Swapping residues in an antibody Fv against a Hyphomicrobiales carrier domain-containing protein

Target sequence: MGDLNADEAVLVKRLVEIIATEGLVHPQRLDPGASLEADLGLSLDDLTLIGNAVEREFDCDMVPDDEMEACRSVRQLVDLIVGRIAAKSASEPSQGGGFGKPPG

Starting Fv: VH: QVQLQQSGPRLVRPSQTLSLTCAISGDSISSSGVDWSWIRQSPSRGLEWLGRTYYSSRWLNEYAVSVKSRITVNPDTSRNQFTLQLNSVTPEDTALYYCARFLDDGGAEGFDYWGQGTLVTVSS VL: QSALTQPASVSGSPGQSITISCTGTSSNIGGYNSVTWYQQHPDKAPKVLLYYVSNRASGVSSRFSGSKSGNTASLTISGLQAEDQADYHCSSAEGFTKWVFGGGTKLTVL

Predicted structure:
Amino acid sequence: MGDLNADEAVLVKRLVEIIATEGLVHPQRLDPGASLEADLGLSLDDLTLIGNAVEREFDCDMVPDDEMEACRSVRQLVDLIVGRIAAKSASEPSQGGGFGKPPG
Amino acid sequence: QVQLQQSGPRLVRPSQTLSLTCAISGDSISSSGVDWSWIRQSPSRGLEWLGRTYYSSRWLNEYAVSVKSRITVNPDTSRNQFTLQLNSVTPEDTALYYCARFLDDGGAEGFDYWGQGTLVTVSS
Amino acid sequence: QSALTQPASVSGSPGQSITISCTGTSSNIGGYNSVTWYQQHPDKAPKVLLYYVSNRASGVSSRFSGSKSGNTASLTISGLQAEDQADYHCSSAEGFTKWVFGGGTKLTVL
Repeated sequence: MGDLNADEAVLVKRLVEIIATEGLVHPQRLDPGASLEADLGLSLDDLTLIGNAVEREFDCDMVPDDEMEACRSVRQLVDLIVGRIAAKSASEPSQGGGFGKPPG
Repeated sequence: QVQLQQSGPRLVRPSQTLSLTCAISGDSISSSGVDWSWIRQSPSRGLEWLGRTYYSSRWLNEYAVSVKSRITVNPDTSRNQFTLQLNSVTPEDTALYYCARFLDDGGAEGFDYWGQGTLVTVSS
Repeated sequence: QSALTQPASVSGSPGQSITISCTGTSSNIGGYNSVTWYQQHPDKAPKVLLYYVSNRASGVSSRFSGSKSGNTASLTISGLQAEDQADYHCSSAEGFTKWVFGGGTKLTVL
């Protein structure tokens, strides 16, 4: 039996590291309930940098600026990014009906 | 004002699927800053978060590890409602089931609106 | 069996202060400030009392206060009143995307 929660936990841990690095925020301040702007001081430019780093690391579709801007908490930002990564996986296996299609 | 109205059967036989529906009024299931959960309550285990559905460019789910192999939560935007399916139930799934809205608006957070509760008994 | 451990019951007399503990691990209470307390009267759904460990929800009396240290969160009710007799539940983020609850504490006001 695969441990899908362990895979998600590794992804979330990595996303928190990216947010801390690109946002110049100490990782201890990245609480799920922390406000991106009010508590952490993250600007729209910071969110763009985070999005670019995620796209590069996970090879996922670029997160639209308006969706990034709608996030208010760290949890919402993590949910958005997890959703983008999951959407890439779901659309590839479910669309063509073909097996073994290579990335790319 | 937000109201969550639950419906569904109150008696389910072992090995069958428990199905409940939560209809939302006074809010949209697609509203930003909220997500939608199922939570159950029993004397032996207290409150137990089961899972949520949320919109982030598409509809997505998170489930508690303890039920992940058996649970599905589905949104229905056209009816402004969401459902719980819990497969292969046993008497240990007997509980008072709630749907609830989780608020996360960057200021306050918590399960701020709850359905009326549905006591589901799993018994032959 | 609850992910978070609370005492099953606590009692106090009117006017006293009582404290209810909620103990978890570093994957929940110890690692996050998304810790919420709920009050539940008989036959009612839970109602938010405190969020982010110590912030009171709108309309909640200042007699309710919260704190955490390490893996343990605490709810304190000062000036205990008869209407405080209820069940109290803690919850915490579990990782970033999930929630866990305590087993609940029945508060009796004698």

The site spans a helical surface of the target, including V12, V16 and much of V74 to A87, and the loops around P32 and S73. Binder residues always carry VH or VL, and unprefixed residues are the target's. Numbering is sequential along each chain. All structures and binding outcomes here are computed, and none is measured.

1. If you try VH S57->E and VH G106->L in the starting Fv, what outcome for binding do you anticipate? Result: Essentially no predicted change. Both positions move in from the fringe, VH E57 forming a salt bridge with R84 and VH L106 resting against R72. Losses elsewhere, including the salt bridge from VH E109 to R75, may offset this. The start remains the running best.

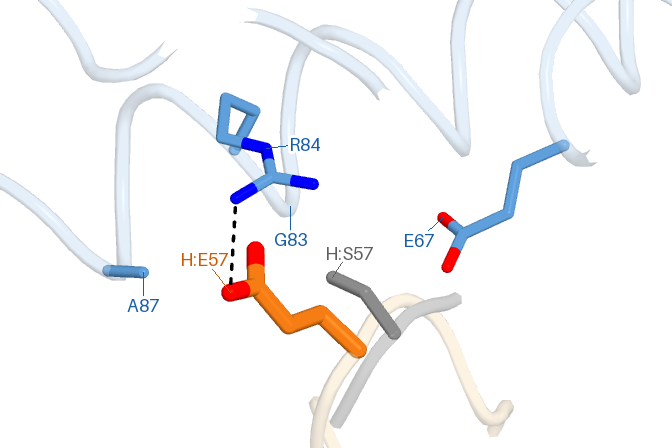
VH S57->E near E67, G83, R84 and A87, with the old side chain gray, the new one orange and target residues blue. Here and below, any dashes link polar atoms that lie close in one sampled model; only those that persist from model to model count as bonds in the text.

2. Estimate whether VH R52->K with VL Y52->T improves, impairs, or maintains binding. Result: Likely maintains. Lysine keeps the positive charge and the salt bridge to D79. Threonine gives up tyrosine's packing and hydrogen bond at G33, suggesting that those contacts are dispensable here. Neither swap is kept.

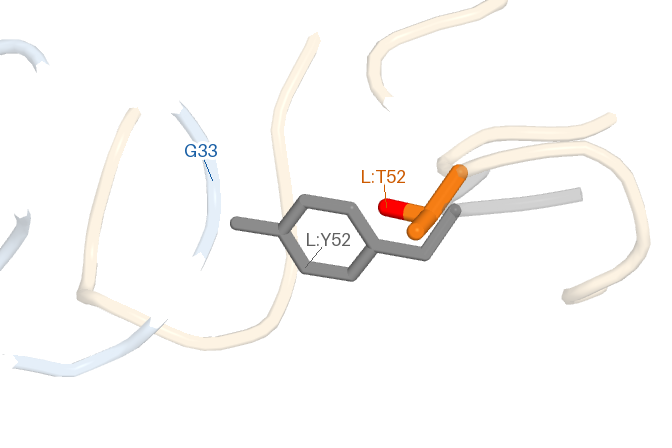
VL Y52->T beside G33.

3. Does the variant with VL A93->D and VL W99->E bind more tightly than the running best? Result: No, it is predicted to bind less tightly. Both acids form salt bridges with R75, which alanine only grazed and tryptophan lay against. Those bridges may not repay the cost of losing an aromatic ring and stripping water from two nearby charges. Both are dropped.

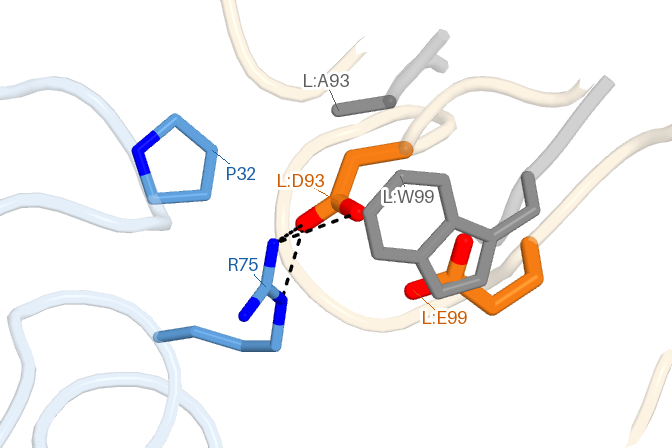
VL A93->D and VL W99->E with P32 and R75.

4. What do you anticipate from VH S56->Y together with VL F96->W? Result: A decline in predicted binding. Tryptophan covers the same largely hydrophobic patch as phenylalanine, while tyrosine adds packing against Q76 and L80, and VH R58 leaves A87. The larger rings may fit less comfortably, but the contacts offer no clear explanation. The running best stands.

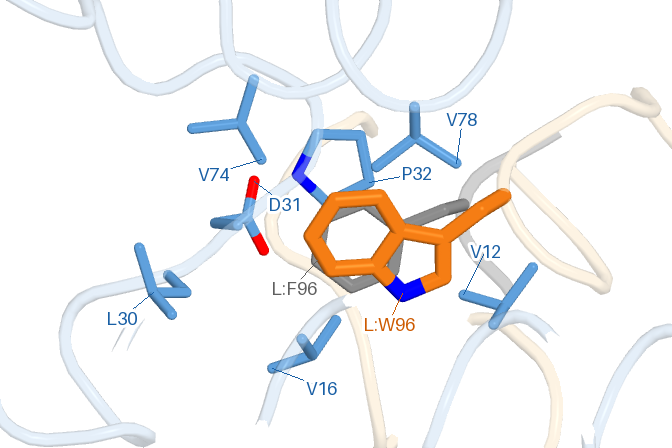
VL F96->W among V12, V16, L30, D31, P32, V74 and V78.

5. Estimate whether VH S56->G with VH L60->F improves, impairs, or maintains binding. Result: Likely impairs. Glycine loses serine's glancing contact with D79 and L80, and phenylalanine sits against G83 as leucine did. The cost may lie elsewhere, since VH F102 leaves R75 and VL S34 loses its backbone hydrogen bond to D31. Neither swap is kept.

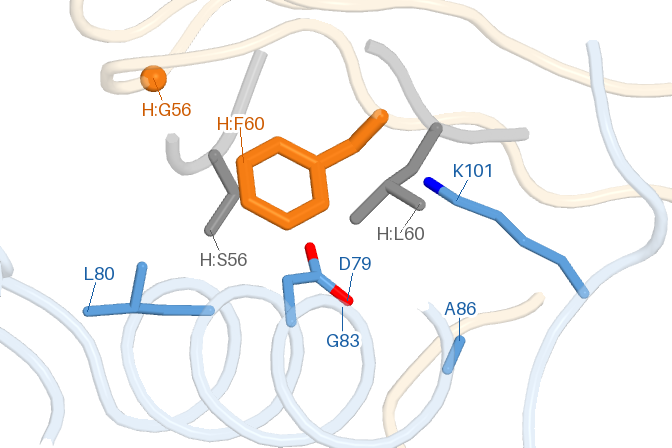
VH L60->F and VH S56->G near D79, L80, G83 and A86.

6. Does the variant with VH L60->Q and VL Y52->F bind more tightly than the running best? Result: Yes, it is predicted to bind more tightly. Glutamine still meets G83, and phenylalanine still covers G33, without tyrosine's hydrogen bond. A polar side chain may suit the helix surface at G83, but no new contact explains the gain, and neither swap can be credited alone. Both carry forward.

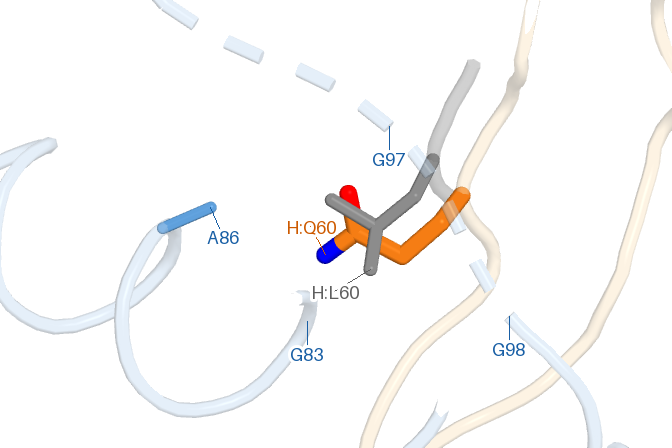
VH L60->Q near G83 and A86.

7. If you try VH D105->S, what outcome do you anticipate? Result: An improvement in predicted binding. Either residue only brushes R72, so direct contacts do not account for it. One possibility is that removing a charge eases repulsion within CDR-H3, which also holds VH D104 and VH E109. Serine joins the running best.

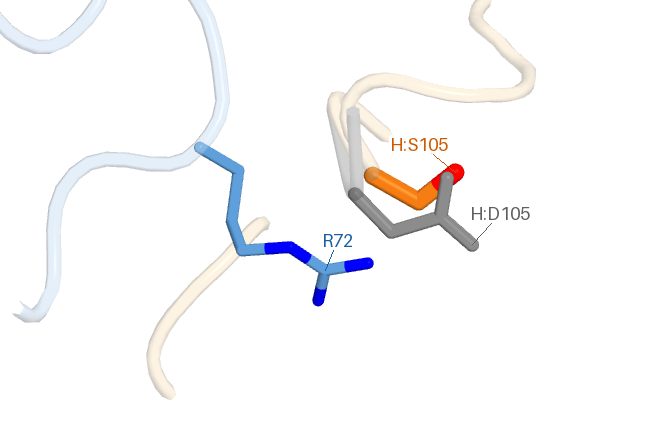
VH D105->S beside R72.

8. Estimate whether VH W59->Q with VH D104->E improves, impairs, or maintains binding. Result: Likely impairs, and severely. Glutamine loses tryptophan's contact with P102. Glutamate preserves aspartate's salt bridge to R75 and hydrogen bonds to S73 and Q76, so the size of the drop is hard to explain. Its extra length may strain the loop, or the tryptophan may support CDR-H2. Both swaps are dropped.

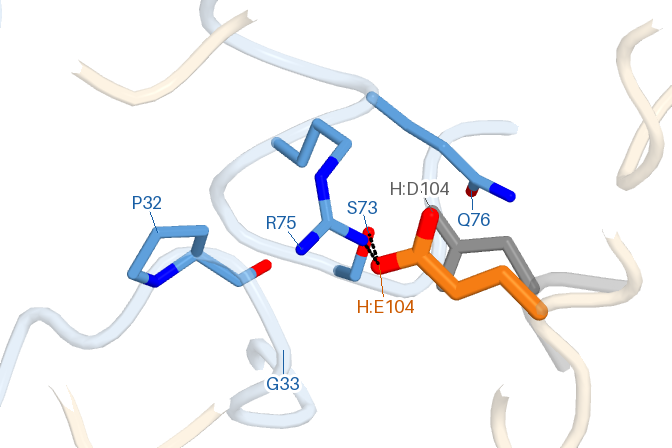
VH D104->E near S73, R75 and Q76.

9. Does the variant with VH G33->S and VH R52->Y bind more tightly than the running best? Result: No, far less tightly by prediction. The complex cannot be modelled reliably, so its contacts are unknown. Tyrosine cannot replace arginine's salt bridge to D79, a plausible cause, though the serine replacing glycine near Q76 may contribute. The running best stands.

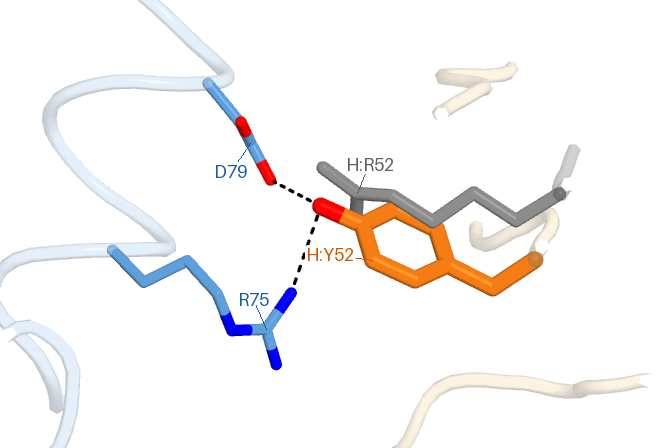
VH R52->Y with R75 and D79.

10. What outcome do you anticipate from VL Y32->R? Result: Essentially no change in predicted binding. Arginine lies against P32 as tyrosine did, suggesting that this contact needs some side-chain surface but no ring. The swap is not kept.

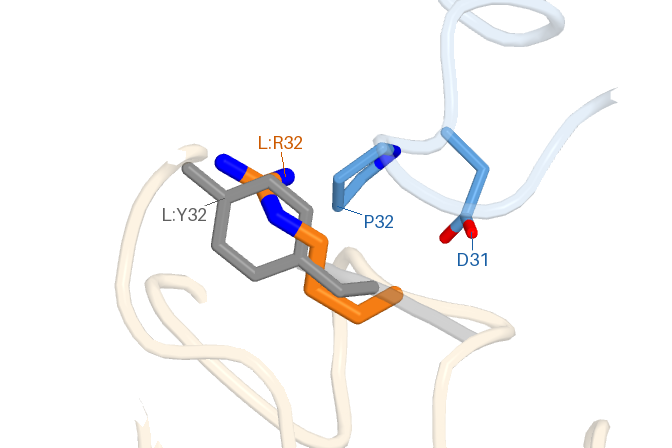
VL Y32->R beside D31 and P32.

11. Estimate whether VH G33->Y with VH Y54->F improves, impairs, or maintains binding. Result: Likely improves. Where glycine scarcely reached Q76, tyrosine lies against R72 and Q76 and hydrogen-bonds to the A70 backbone. VH F54 stays against D79, and new hydrogen bonds form elsewhere, including from VH D104 to Q76. Filling the space beside CDR-H1 plausibly helps, although the swaps are not separated. Both carry forward.

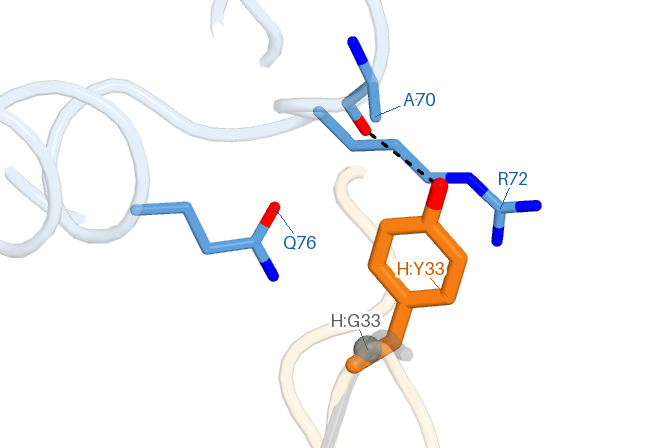
VH G33->Y with A70, R72 and Q76.

12. Does the variant with VH R52->K and VH S105->D bind more tightly than the running best? Result: No, it is expected to bind less tightly. Unlike in variant 2, lysine fails to hold the salt bridge to D79. Aspartate, still marginal at R72, reverses the favorable swap of variant 7. Either may contribute, and neither is kept.

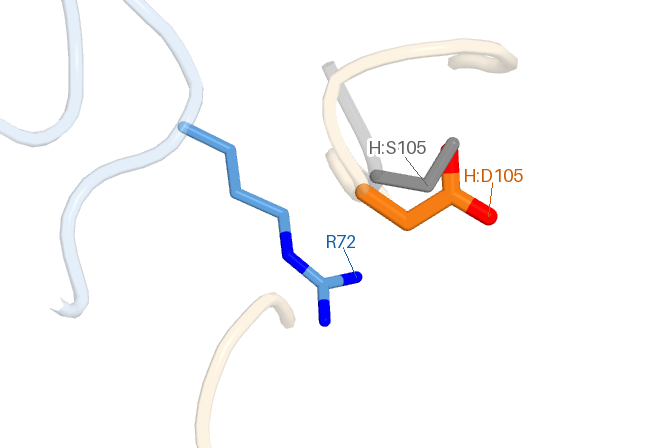
VH S105->D beside R72.

13. If you try VL A93->L and VL F96->Y, what do you anticipate? Result: A large decline in predicted binding. Leucine touches P32 as alanine did, but tyrosine loses phenylalanine's contacts with L30, D31 and V74. Its hydroxyl may be unwelcome in this greasy patch, or leucine may crowd the loop. Both are dropped.

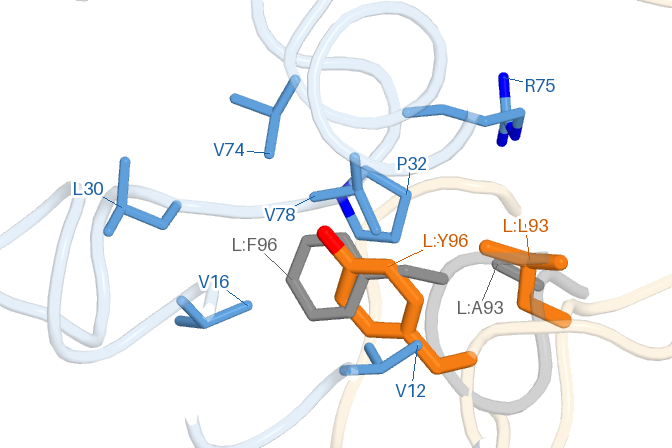
VL F96->Y and VL A93->L among V12, V16, L30, P32, V74 and V78.

14. Estimate whether VL S34->K with VL F52->G improves, impairs, or maintains binding. Result: Likely impairs, by a wide margin. Lysine touches D31 and G33 without serine's hydrogen bonds, and glycine loses the ring's contact with G33. Since variant 2 tolerates losing that ring, the missing serine bonds seem the likelier cause, though glycine may also loosen CDR-L2. The running best stands.

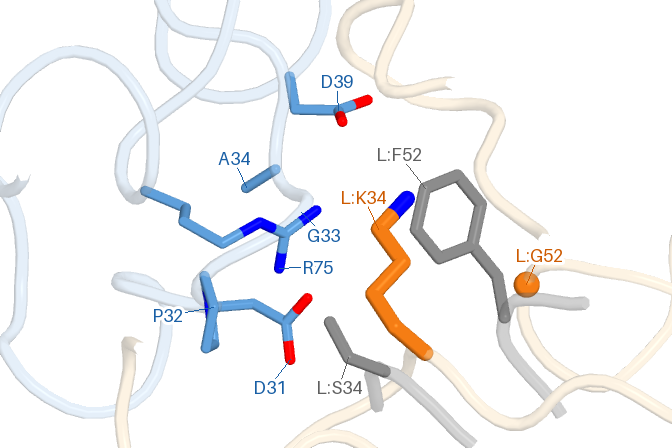
VL S34->K and VL F52->G near D31, P32 and G33.

15. Does the variant with VH Y33->S and VH F102->L bind more tightly than the running best? Result: No, less tightly as modelled. Serine hydrogen-bonds to R72 but gives up tyrosine's packing and its bond to A70, while leucine loses phenylalanine's hold on R75. The smaller side chains probably cover these long target residues less well. Neither is kept.

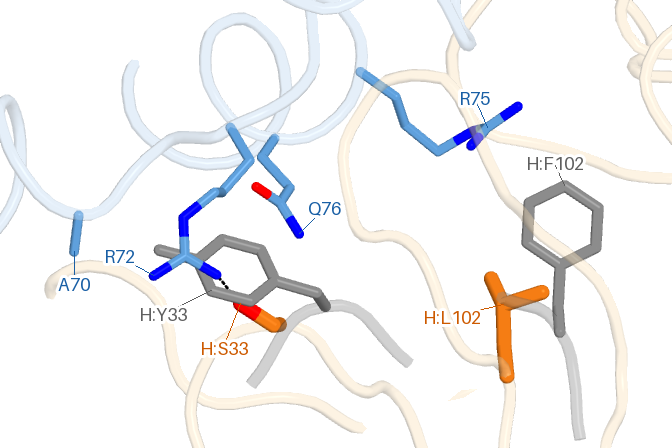
VH Y33->S and VH F102->L with A70, R72, R75 and Q76.

16. What do you anticipate from VH F54->Y together with VL F96->R? Result: A large decline in predicted binding. Tyrosine keeps the contact with D79. Arginine hydrogen-bonds to the L30 backbone but no longer reaches V74 or V78. Placing a charge among hydrophobic residues is probably costly, though the restored hydroxyl may also matter. Both swaps are dropped.

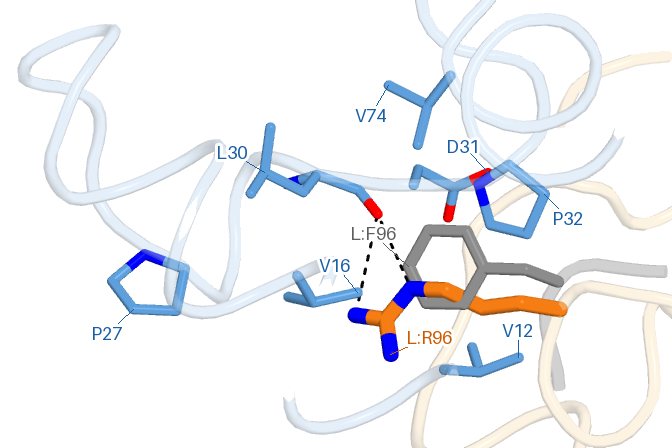
VL F96->R among V12, V16, L30, P32 and V74.

The best design overall carries VH G33->Y, VH Y54->F, VH L60->Q, VH D105->S and VL Y52->F, and is predicted to bind far better than the start, with a confidently modelled interface.

Its sequence: VH: QVQLQQSGPRLVRPSQTLSLTCAISGDSISSSYVDWSWIRQSPSRGLEWLGRTFYSSRWQNEYAVSVKSRITVNPDTSRNQFTLQLNSVTPEDTALYYCARFLDSGGAEGFDYWGQGTLVTVSS VL: QSALTQPASVSGSPGQSITISCTGTSSNIGGYNSVTWYQQHPDKAPKVLLYFVSNRASGVSSRFSGSKSGNTASLTISGLQAEDQADYHCSSAEGFTKWVFGGGTKLTVL

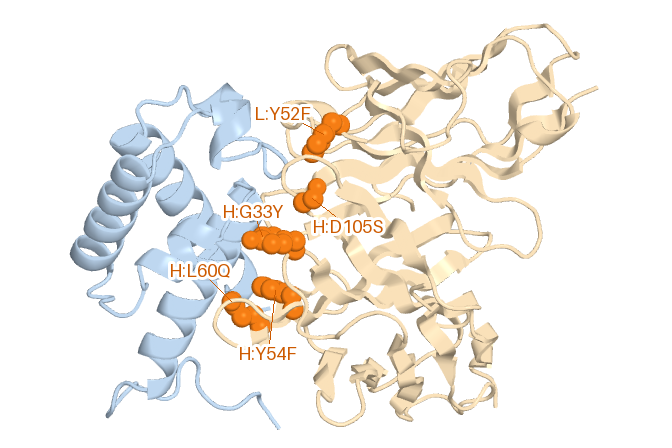
The whole final complex, with the target pale blue, the binder pale orange and side chains that differ from the start as orange spheres.

So what does this target want? The predictions favor phenylalanine at VL 96, against V12, V16, L30, P32, V74 and V78. Variants with a larger, more polar or charged residue there all fare worse, although each includes a second swap. Nearby, they favor a small hydrogen-bonding residue, VL S34, for D31 and G33.

Around R75, the favored arrangement combines aromatic cover from VH F102 and VL W99 with salt bridges from VH D104 and VH E109. Arginine at VH 52 pairs most dependably with D79, and tyrosine at VH 33 reaches A70, R72 and Q76. Phenylalanine at VH 54 and VL 52 and glutamine at VH 60 belong to favorable pairs, while serine over aspartate at VH 105 is the only gain isolated by a single swap.

The predictions argue against trading aromatic packing for extra acids at R75, and suggest caution in lengthening side chains that already hydrogen-bond well, such as VH D104 and VL S34.